Mutating a minibinder against a Bacillaceae TetR family regulator

The target is a TetR family transcriptional regulator from Bacillaceae.

Target sequence: MTNVLQSKGQDRKVEILDAALTLFVKNGFNRTSIQDIADAAGITKGGLYHYLKSKEEILFLLHERFISEGYSKLKLIEEESLPTEEKLVKLLKTHLEIIKDYKDDITIFYKEYNNLSPENYKIVMNKRDDYESIFINVLEEGRINGVFNIENSRISSFFILGASNFMYHWYNPNGEKPMDELARIYLNIIKNGILNEKDKA

Starting binder: DEEFEYLDKKLPFGPYDMLIRLRDMSDEDLEKIEKRLKKFKKRVKEYEKSKDKDIRKIAKPIVKSLEFALEMIERLRKKRKKEKKS

A model of the two together, with the target as the first chain:
Amino acid sequence: MTNVLQSKGQDRKVEILDAALTLFVKNGFNRTSIQDIADAAGITKGGLYHYLKSKEEILFLLHERFISEGYSKLKLIEEESLPTEEKLVKLLKTHLEIIKDYKDDITIFYKEYNNLSPENYKIVMNKRDDYESIFINVLEEGRINGVFNIENSRISSFFILGASNFMYHWYNPNGEKPMDELARIYLNIIKNGILNEKDKA
Amino acid sequence: DEEFEYLDKKLPFGPYDMLIRLRDMSDEDLEKIEKRLKKFKKRVKEYEKSKDKDIRKIAKPIVKSLEFALEMIERLRKKRKKEKKS
């Protein structure tokens, strides 16, 4: 009984977020009302307020769901007993899969993040720092043990994440190459840029 | 300094985030990073010549980020030299 009710509550929250995302993509954040979202989710406005306090909170929750899933997956990889280069490969592949799976969420967030409250903006930025720290730690490990020829793990992390983030602009799931192949191409370019030249001989 | 004007309105991993990360570095570290980034850019630019359009699409944003970082390092070093002479 309790698990069924909790599952329905979680499903309803997901339905509300998905309905809101669809409307934000179609009509824009500012032109979408709480009533529009309630109607699209098939509930009353009062019912929607049981799950959410504001339209701004929906924007925040759309970010939280992709960053939390991504962080959890990256954290598991960081904790694996793997060679440093293999960790970086898995981290980047997982990051690109998050971009693929959450393209609309990410697009709306980047378009509308100025609508976040100062409090929620700070939480978002802290979560993004935590997400990046996993990359920084693996890059630093490779720098120290000589696998990666980099001067600063934070600057290298910026390039790796910054460049891969542009993928949401051009990625076509109906394109000729699957994500696995695109990830291998991206990783090869990055590895050739950061690998120690002596190790390549 | 207007070129370092308010950064919290920009997307993460954008130009202003790079400026913040660079501003914390010593002149010695900036010089070492500049040399490494030039080598990295040279290697990645070869991928912009690929016959494969997907390789070009992946390489172009990396090159643009590297070019921006190198420009910012140059501006920071010039600014610091002026401040030392003051």

All structures and binding outcomes here come from computation, and none has been measured.

Q: The starting binder is the first parent, the design to beat. Its loop residue F13 rests against the target's E132, F158 and L161. Going by the prediction, is F13L something I'd regret ordering?

A: Not really; predicted binding is about the same, so the parent stays. The binder repositions and L13 meets the target's Y110 and Y113, which may make up for the lost contacts.

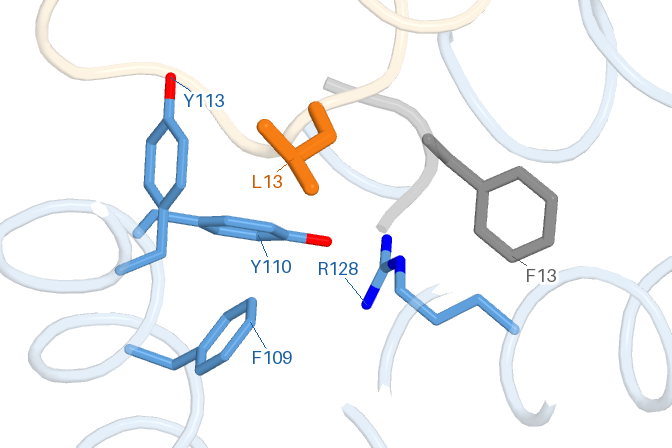
F13L near target F109, Y110, Y113 and R128, with the old side chain gray, the new one orange and target residues blue. Throughout, dashed lines are the polar contacts of just the one model drawn; only those that persist from model to model count as bonds in the text.

Q: The binder's G14, in the same loop, only grazes the target's F158. Is G14W modelled as a weaker or stronger partner?

A: Apparently neither, and it is not kept. For all its bulk, W14 just brushes the target's Y110 and G162. The binder moves, with its Y16 reaching target Y113 as its F13 leaves target F158, so gains and losses may cancel.

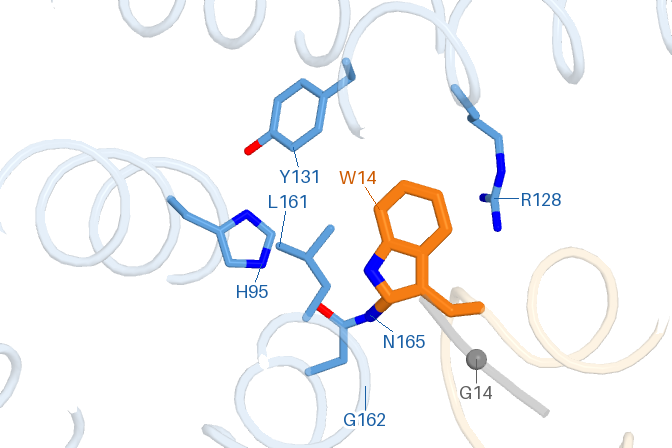
G14W with target R128, Y131, L161 and G162.

Q: In binder helix 2, M18 touches the target's F158 and F159, while R21 forms a salt bridge with target E132 but sits near the like-charged R154. Binder S65, in helix 4, touches target F159. Is M18Y with R21V and S65Y predicted to strengthen or weaken binding?

A: Neither, and the parent stands. In a shifted arrangement, Y18 keeps the target's F158, V21 loses the salt bridge, and Y65 spreads over target F159, G162, A163 and F166. The added aromatic surface may offset the losses.

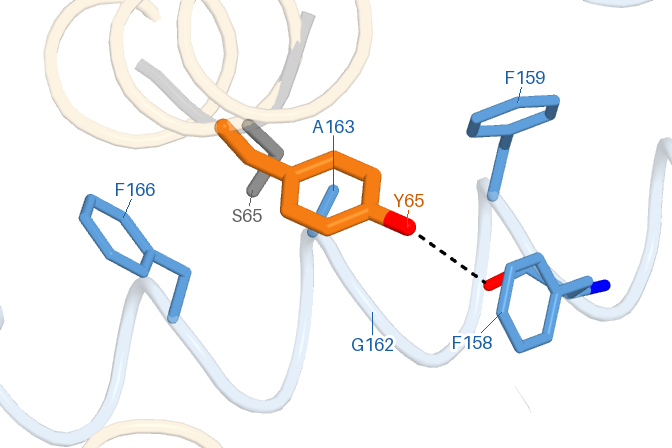
S65Y with target F159, G162, A163 and F166.

Q: The binder's D17 and R21 both lie against the target's F158, and its K57, in helix 4, against target W170. Do D17A, R21A and K57R together improve computed binding?

A: No; it is neither better nor worse, so they are dropped. A17 makes little contact, A21 touches the target's R154 and I155, and R57 stays on W170. Losing the salt bridge may be balanced by removing a positive charge beside target R154.

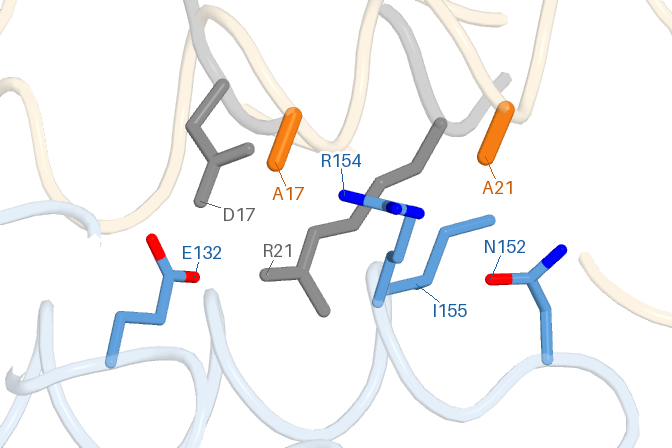
R21A and D17A with target E132, R154 and I155.

Q: The binder's M18 and L66 both touch the target's F159, and its R21 lies between target E132 and R154. Do M18L, R21E and L66V impair predicted binding?

A: No, it is left intact, and the parent is unchanged. L18 meets the target's I155 and F158, and V66 keeps F159. E21 pairs with target R154 and hydrogen-bonds to N152, suggesting that this mixed-charge patch accepts either charge.

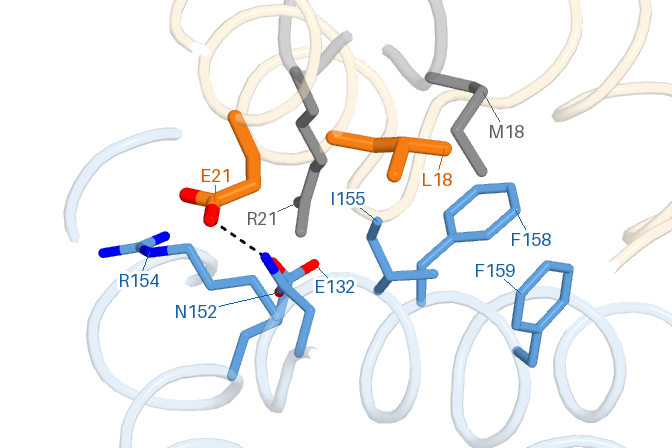
R21E and M18L with target E132, N152, R154 and F158.

Q: In binder helix 3, R36 hydrogen-bonds to the target's N149, and R43 bonds to the target's N192 backbone and pairs with E197. Binder S65 touches target F159. How do R36V, R43K and S65D affect expected affinity?

A: Predicted affinity decreases, and the variant is set aside. The binder shifts, leaving V36 against the target's I155, K43 against G193 and D65 against F166. Lost arginine bonds or a charge beside an aromatic ring could be responsible, but these cannot be separated.

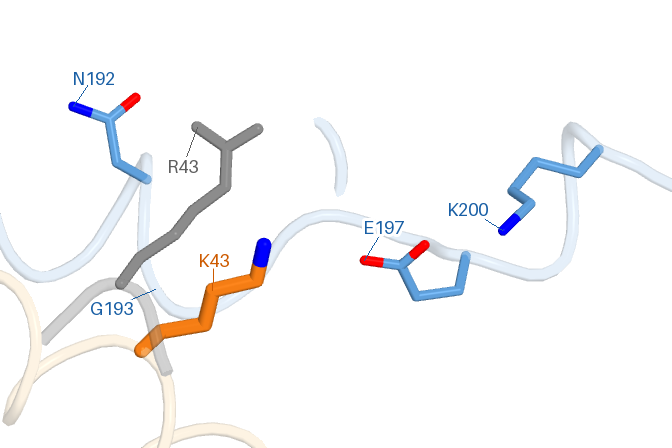
R43K with target N192, G193, E197 and K200.

Q: The binder's loop residue L11 touches the target's Y113, its F13 lies against target F158 and L161, and its D52 pairs with target K177. Would the model have me regret ordering L11Y with F13D and D52W?

A: Not really; predicted binding holds about level, and the parent remains. The binder resettles with Y11 on the target's F166, D13 scarcely engaged and W52 free. A new salt bridge from binder D17 to target R128 may help compensate.

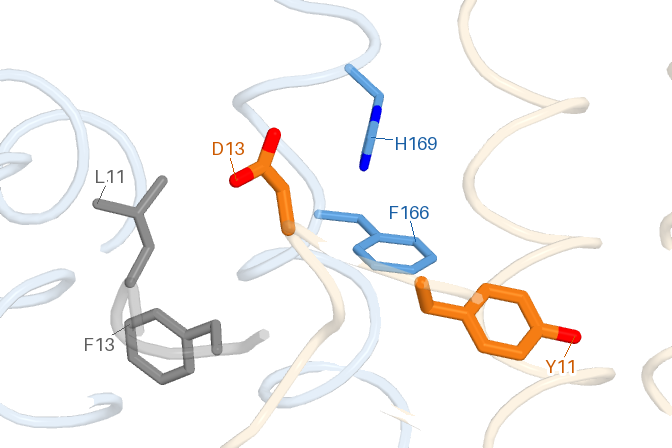
F13D and L11Y with target F166 and H169.

Q: The binder's A69, in helix 4, sits against the target's F159. Does A69G make a weaker or stronger partner in the model?

A: Neither, it appears, so alanine stays. Without the methyl group, G69 hardly reaches the target's F159, which suggests that this small contact contributes little.

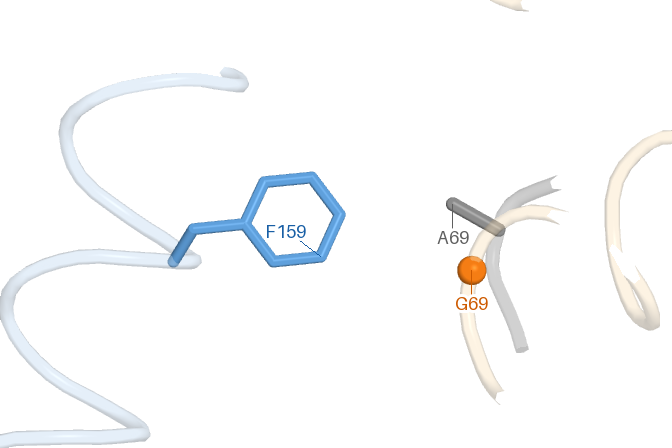
A69G with target F159.

Q: The binder's L7, in helix 1, has no lasting contact, its L37 in helix 3 touches the target's F159, and its P61 in helix 4 touches target F166. Are L7H, L37Y and P61D predicted to strengthen or weaken binding?

A: Predicted to strengthen it, and this variant becomes the parent. H7 stays free, and Y37 reaches the target's I194. D61 keeps target F166 and adds hydrogen bonds to W170 and Y186, whose ring NH and hydroxyl suit a carboxylate. Replacing proline may also steady the helix, though no mutation is tested alone.

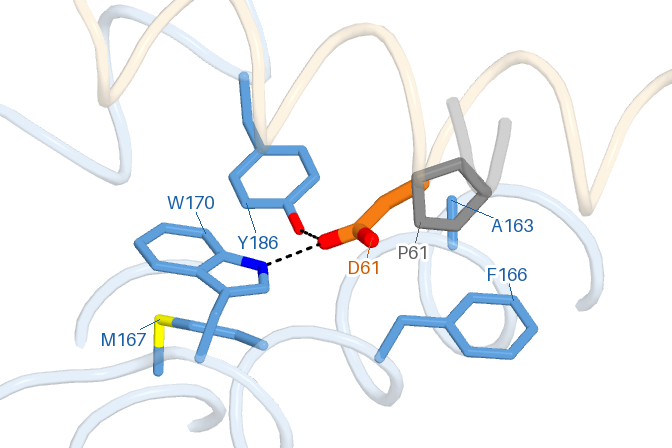
P61D with target F166, W170 and Y186.

Q: The binder's Y6 holds nothing consistently, its F40 in helix 3 covers the target's I189, I190, G193 and I194, and its K57 touches target W170. Do Y6L, F40N and K57N represent an improvement in modelled binding?

A: Yes, and all are carried forward. L6 skims the target's H169, and N57 keeps W170. N40 hydrogen-bonds to the backbone of target G193, while binder R43 gains a bond to the backbone of target I189. Exposed backbone here may suit a small amide, although the credit is shared.

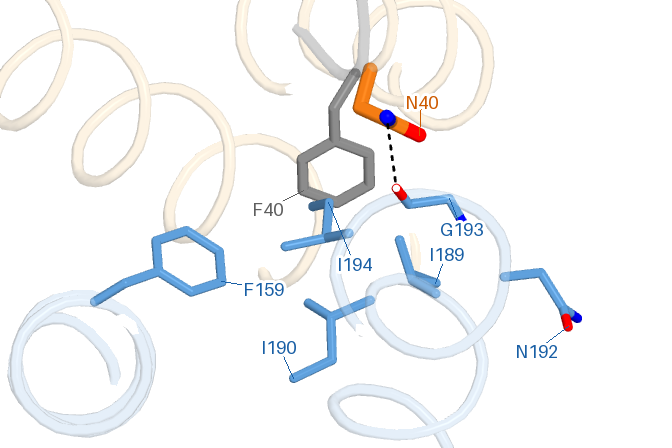
F40N with target I189, I190, G193 and I194.

Q: The binder's I62, in helix 4, nestles among the target's F159, Y186, I189 and I190. Does I62A impair predicted binding?

A: Yes, so the parent keeps isoleucine. A62 is left with a faint contact to the target's F159, and the binder changes position. Alanine is probably too small to fill this hydrophobic hollow.

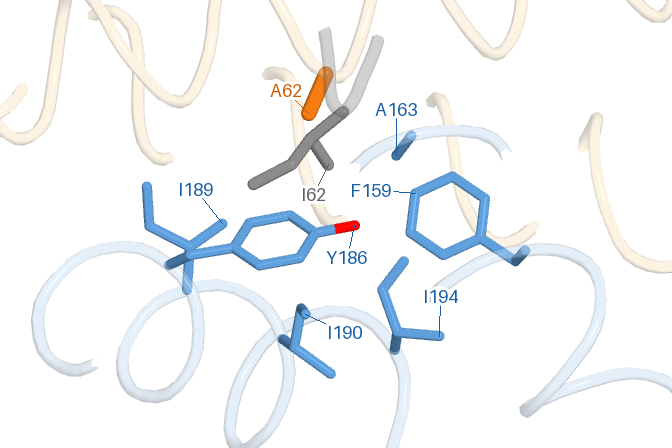
I62A with target F159, Y186, I189 and I190.

Q: The binder's M18 now leans on the target's F158. What does M18T do to computed affinity?

A: It decreases, and the mutation is discarded. The binder shifts, T18 only brushes the target's F166, and binder F13 also loses target F158. Tyrosine and leucine were tolerated in earlier combinations, so this position probably needs more nonpolar bulk than threonine offers.

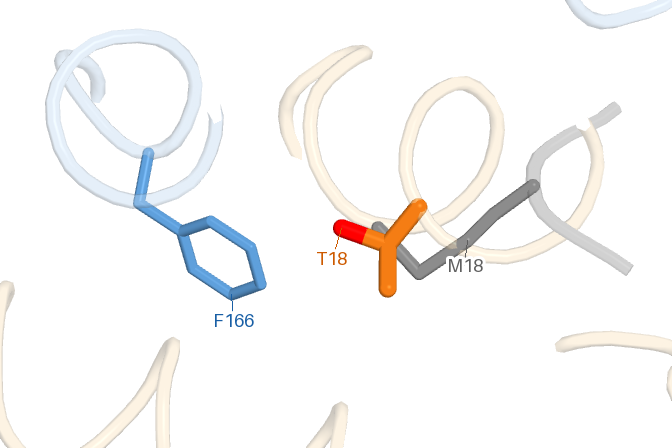
M18T with target F166.

Q: The binder's R21 touches the target's R154 and F158, its Y47 in helix 3 touches target I189, and its N57 touches target W170. On predicted binding, would I regret ordering R21D with Y47V and N57F?

A: Not really; the prediction is about the same, and the parent stays. As the binder moves, D21 and V47 are left almost out of reach of the target's R154 and I189, while F57 keeps W170. New contacts from binder I33 and I73 to target I155 may compensate.

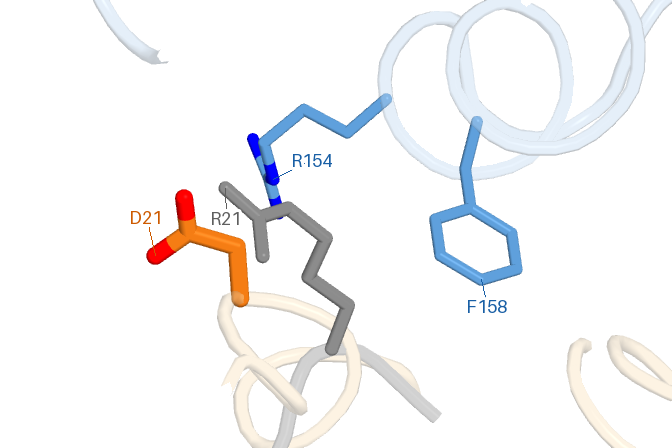
R21D with target R154 and F158.

Q: The binder's Y47 still rests on the target's I189. Is the Y47L variant modelled as a weaker or stronger partner?

A: Stronger, it appears, and it is the new parent. L47 keeps the target's I189, and binder F68 gains target F166. Leucine may fit the aliphatic surface better than tyrosine while reaching farther than valine, but the contacts do not fully explain the gain.

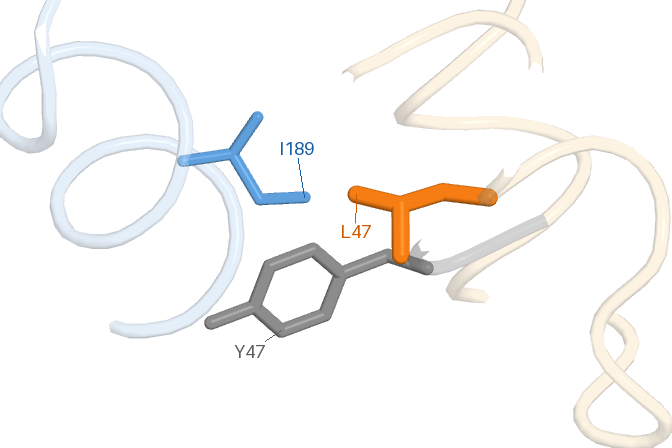
Y47L with target I189.

Q: The binder's K32, in helix 3, grazes the target's E151. In binder helix 4, I58 touches target W170, I185 and Y186, and I62 touches Y186, I189 and I190. Are K32M, I58S and I62L predicted to strengthen or weaken binding?

A: Predicted to weaken it greatly, so none is kept. The binder is displaced: M32 skims the target's I155, S58 scarcely reaches I185 and I189, and L62 moves to A163. Disrupted hydrophobic packing along binder helix 4 is the likely cause, though no single mutation can be blamed.

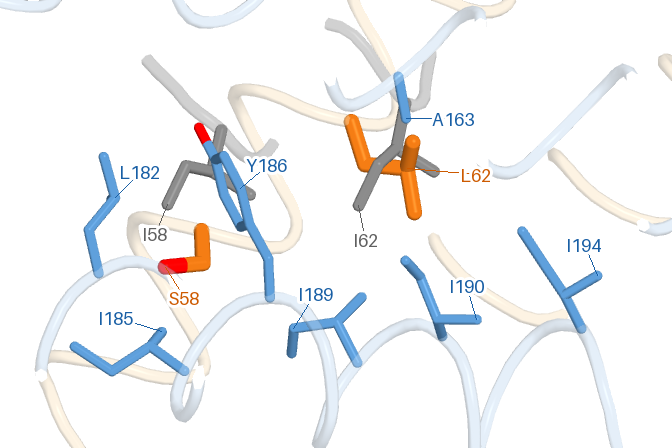
I62L and I58S with target I185, Y186, I189 and I190.

Q: The binder's K10, in helix 1, has a backbone hydrogen bond with the target's Y121. Its K32 grazes target E151, and its I62 touches target Y186, I189 and I190. Do K10M, K32R and I62V improve computed binding?

A: Yes, and this variant takes over as parent. M10 settles against the target's Y113, L116 and Y121, R32 forms salt bridges with E151 and E197, and V62 keeps I189 and I190. Better nonpolar cover and charge pairing could both contribute, while valine may simply preserve isoleucine's branched shape.

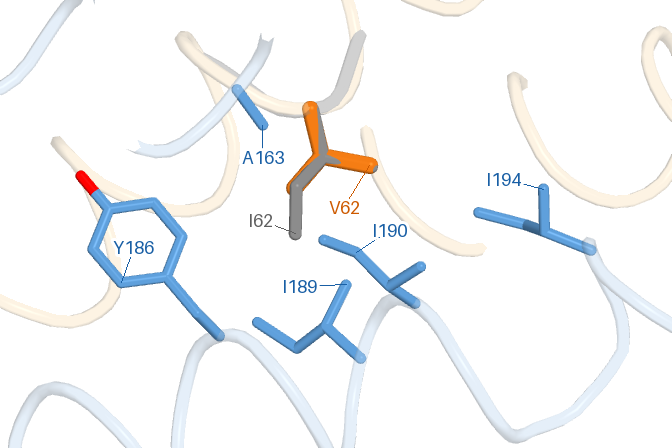
I62V with target Y186, I189 and I190.

Q: In the binder's loops, F13 touches the target's E132, F158, L161 and G162, G14 grazes target F158, and D24 has no regular partner. Do F13L, G14R and D24E impair predicted binding?

A: Yes, and the parent is retained. L13 keeps only the target's G162, R14 pairs with D129, and E24 stays free. Binder M10 loses target L116 and Y121. Since F13L alone was neutral earlier, the cost may come from the combination or from disturbing the newer M10 contacts.

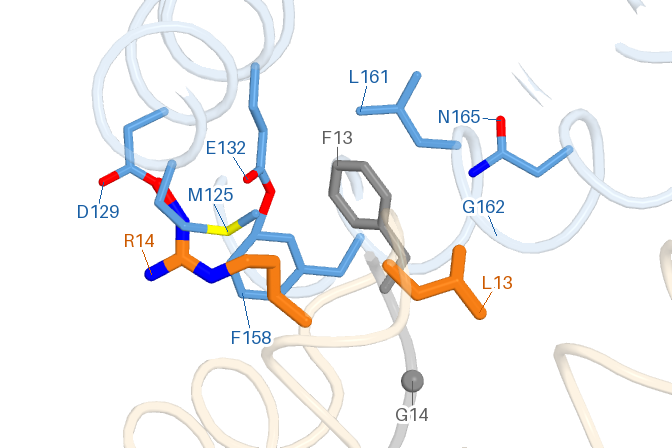
F13L and G14R with target D129, F158, L161 and G162.

The best design carries Y6L, L7H, K10M, K32R, L37Y, F40N, Y47L, K57N, P61D and I62V. It is predicted to bind far better than the starting binder, with a confidently modelled interface.

Final binder: DEEFELHDKMLPFGPYDMLIRLRDMSDEDLERIEKRYKKNKKRVKELEKSKDKDIRNIAKDVVKSLEFALEMIERLRKKRKKEKKS

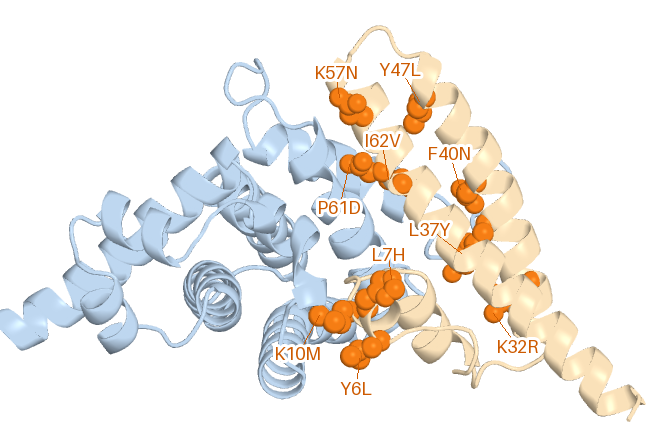
The final complex, with the target pale blue, the binder pale orange and side chains that differ from the start as orange spheres.

The predictions favor a hydrophobic center, with isoleucine at binder position 58, isoleucine or valine at 62 and leucine at 47, covering the target's W170, I185, Y186, I189 and I190. A sizeable nonpolar residue at binder 18 suits target F158.

Around this center, the favored combinations place aspartate at binder 61 toward target W170 and Y186, asparagine at 40 toward the target's G193 backbone, and tyrosine at 37 against target F159 and I194. They also put methionine at binder 10 against target Y113, L116 and Y121, and arginines at 32, 36 and 43 toward the target's acidic side chains and exposed backbone. Binder positions 21 and 57 appear tolerant.

The predictions argue against alanine at binder 62 and threonine at 18. Less specifically, they disfavor combinations that put serine at 58, remove the arginines at 36 and 43, or rework the loop at 13 and 14 once M10 is in place.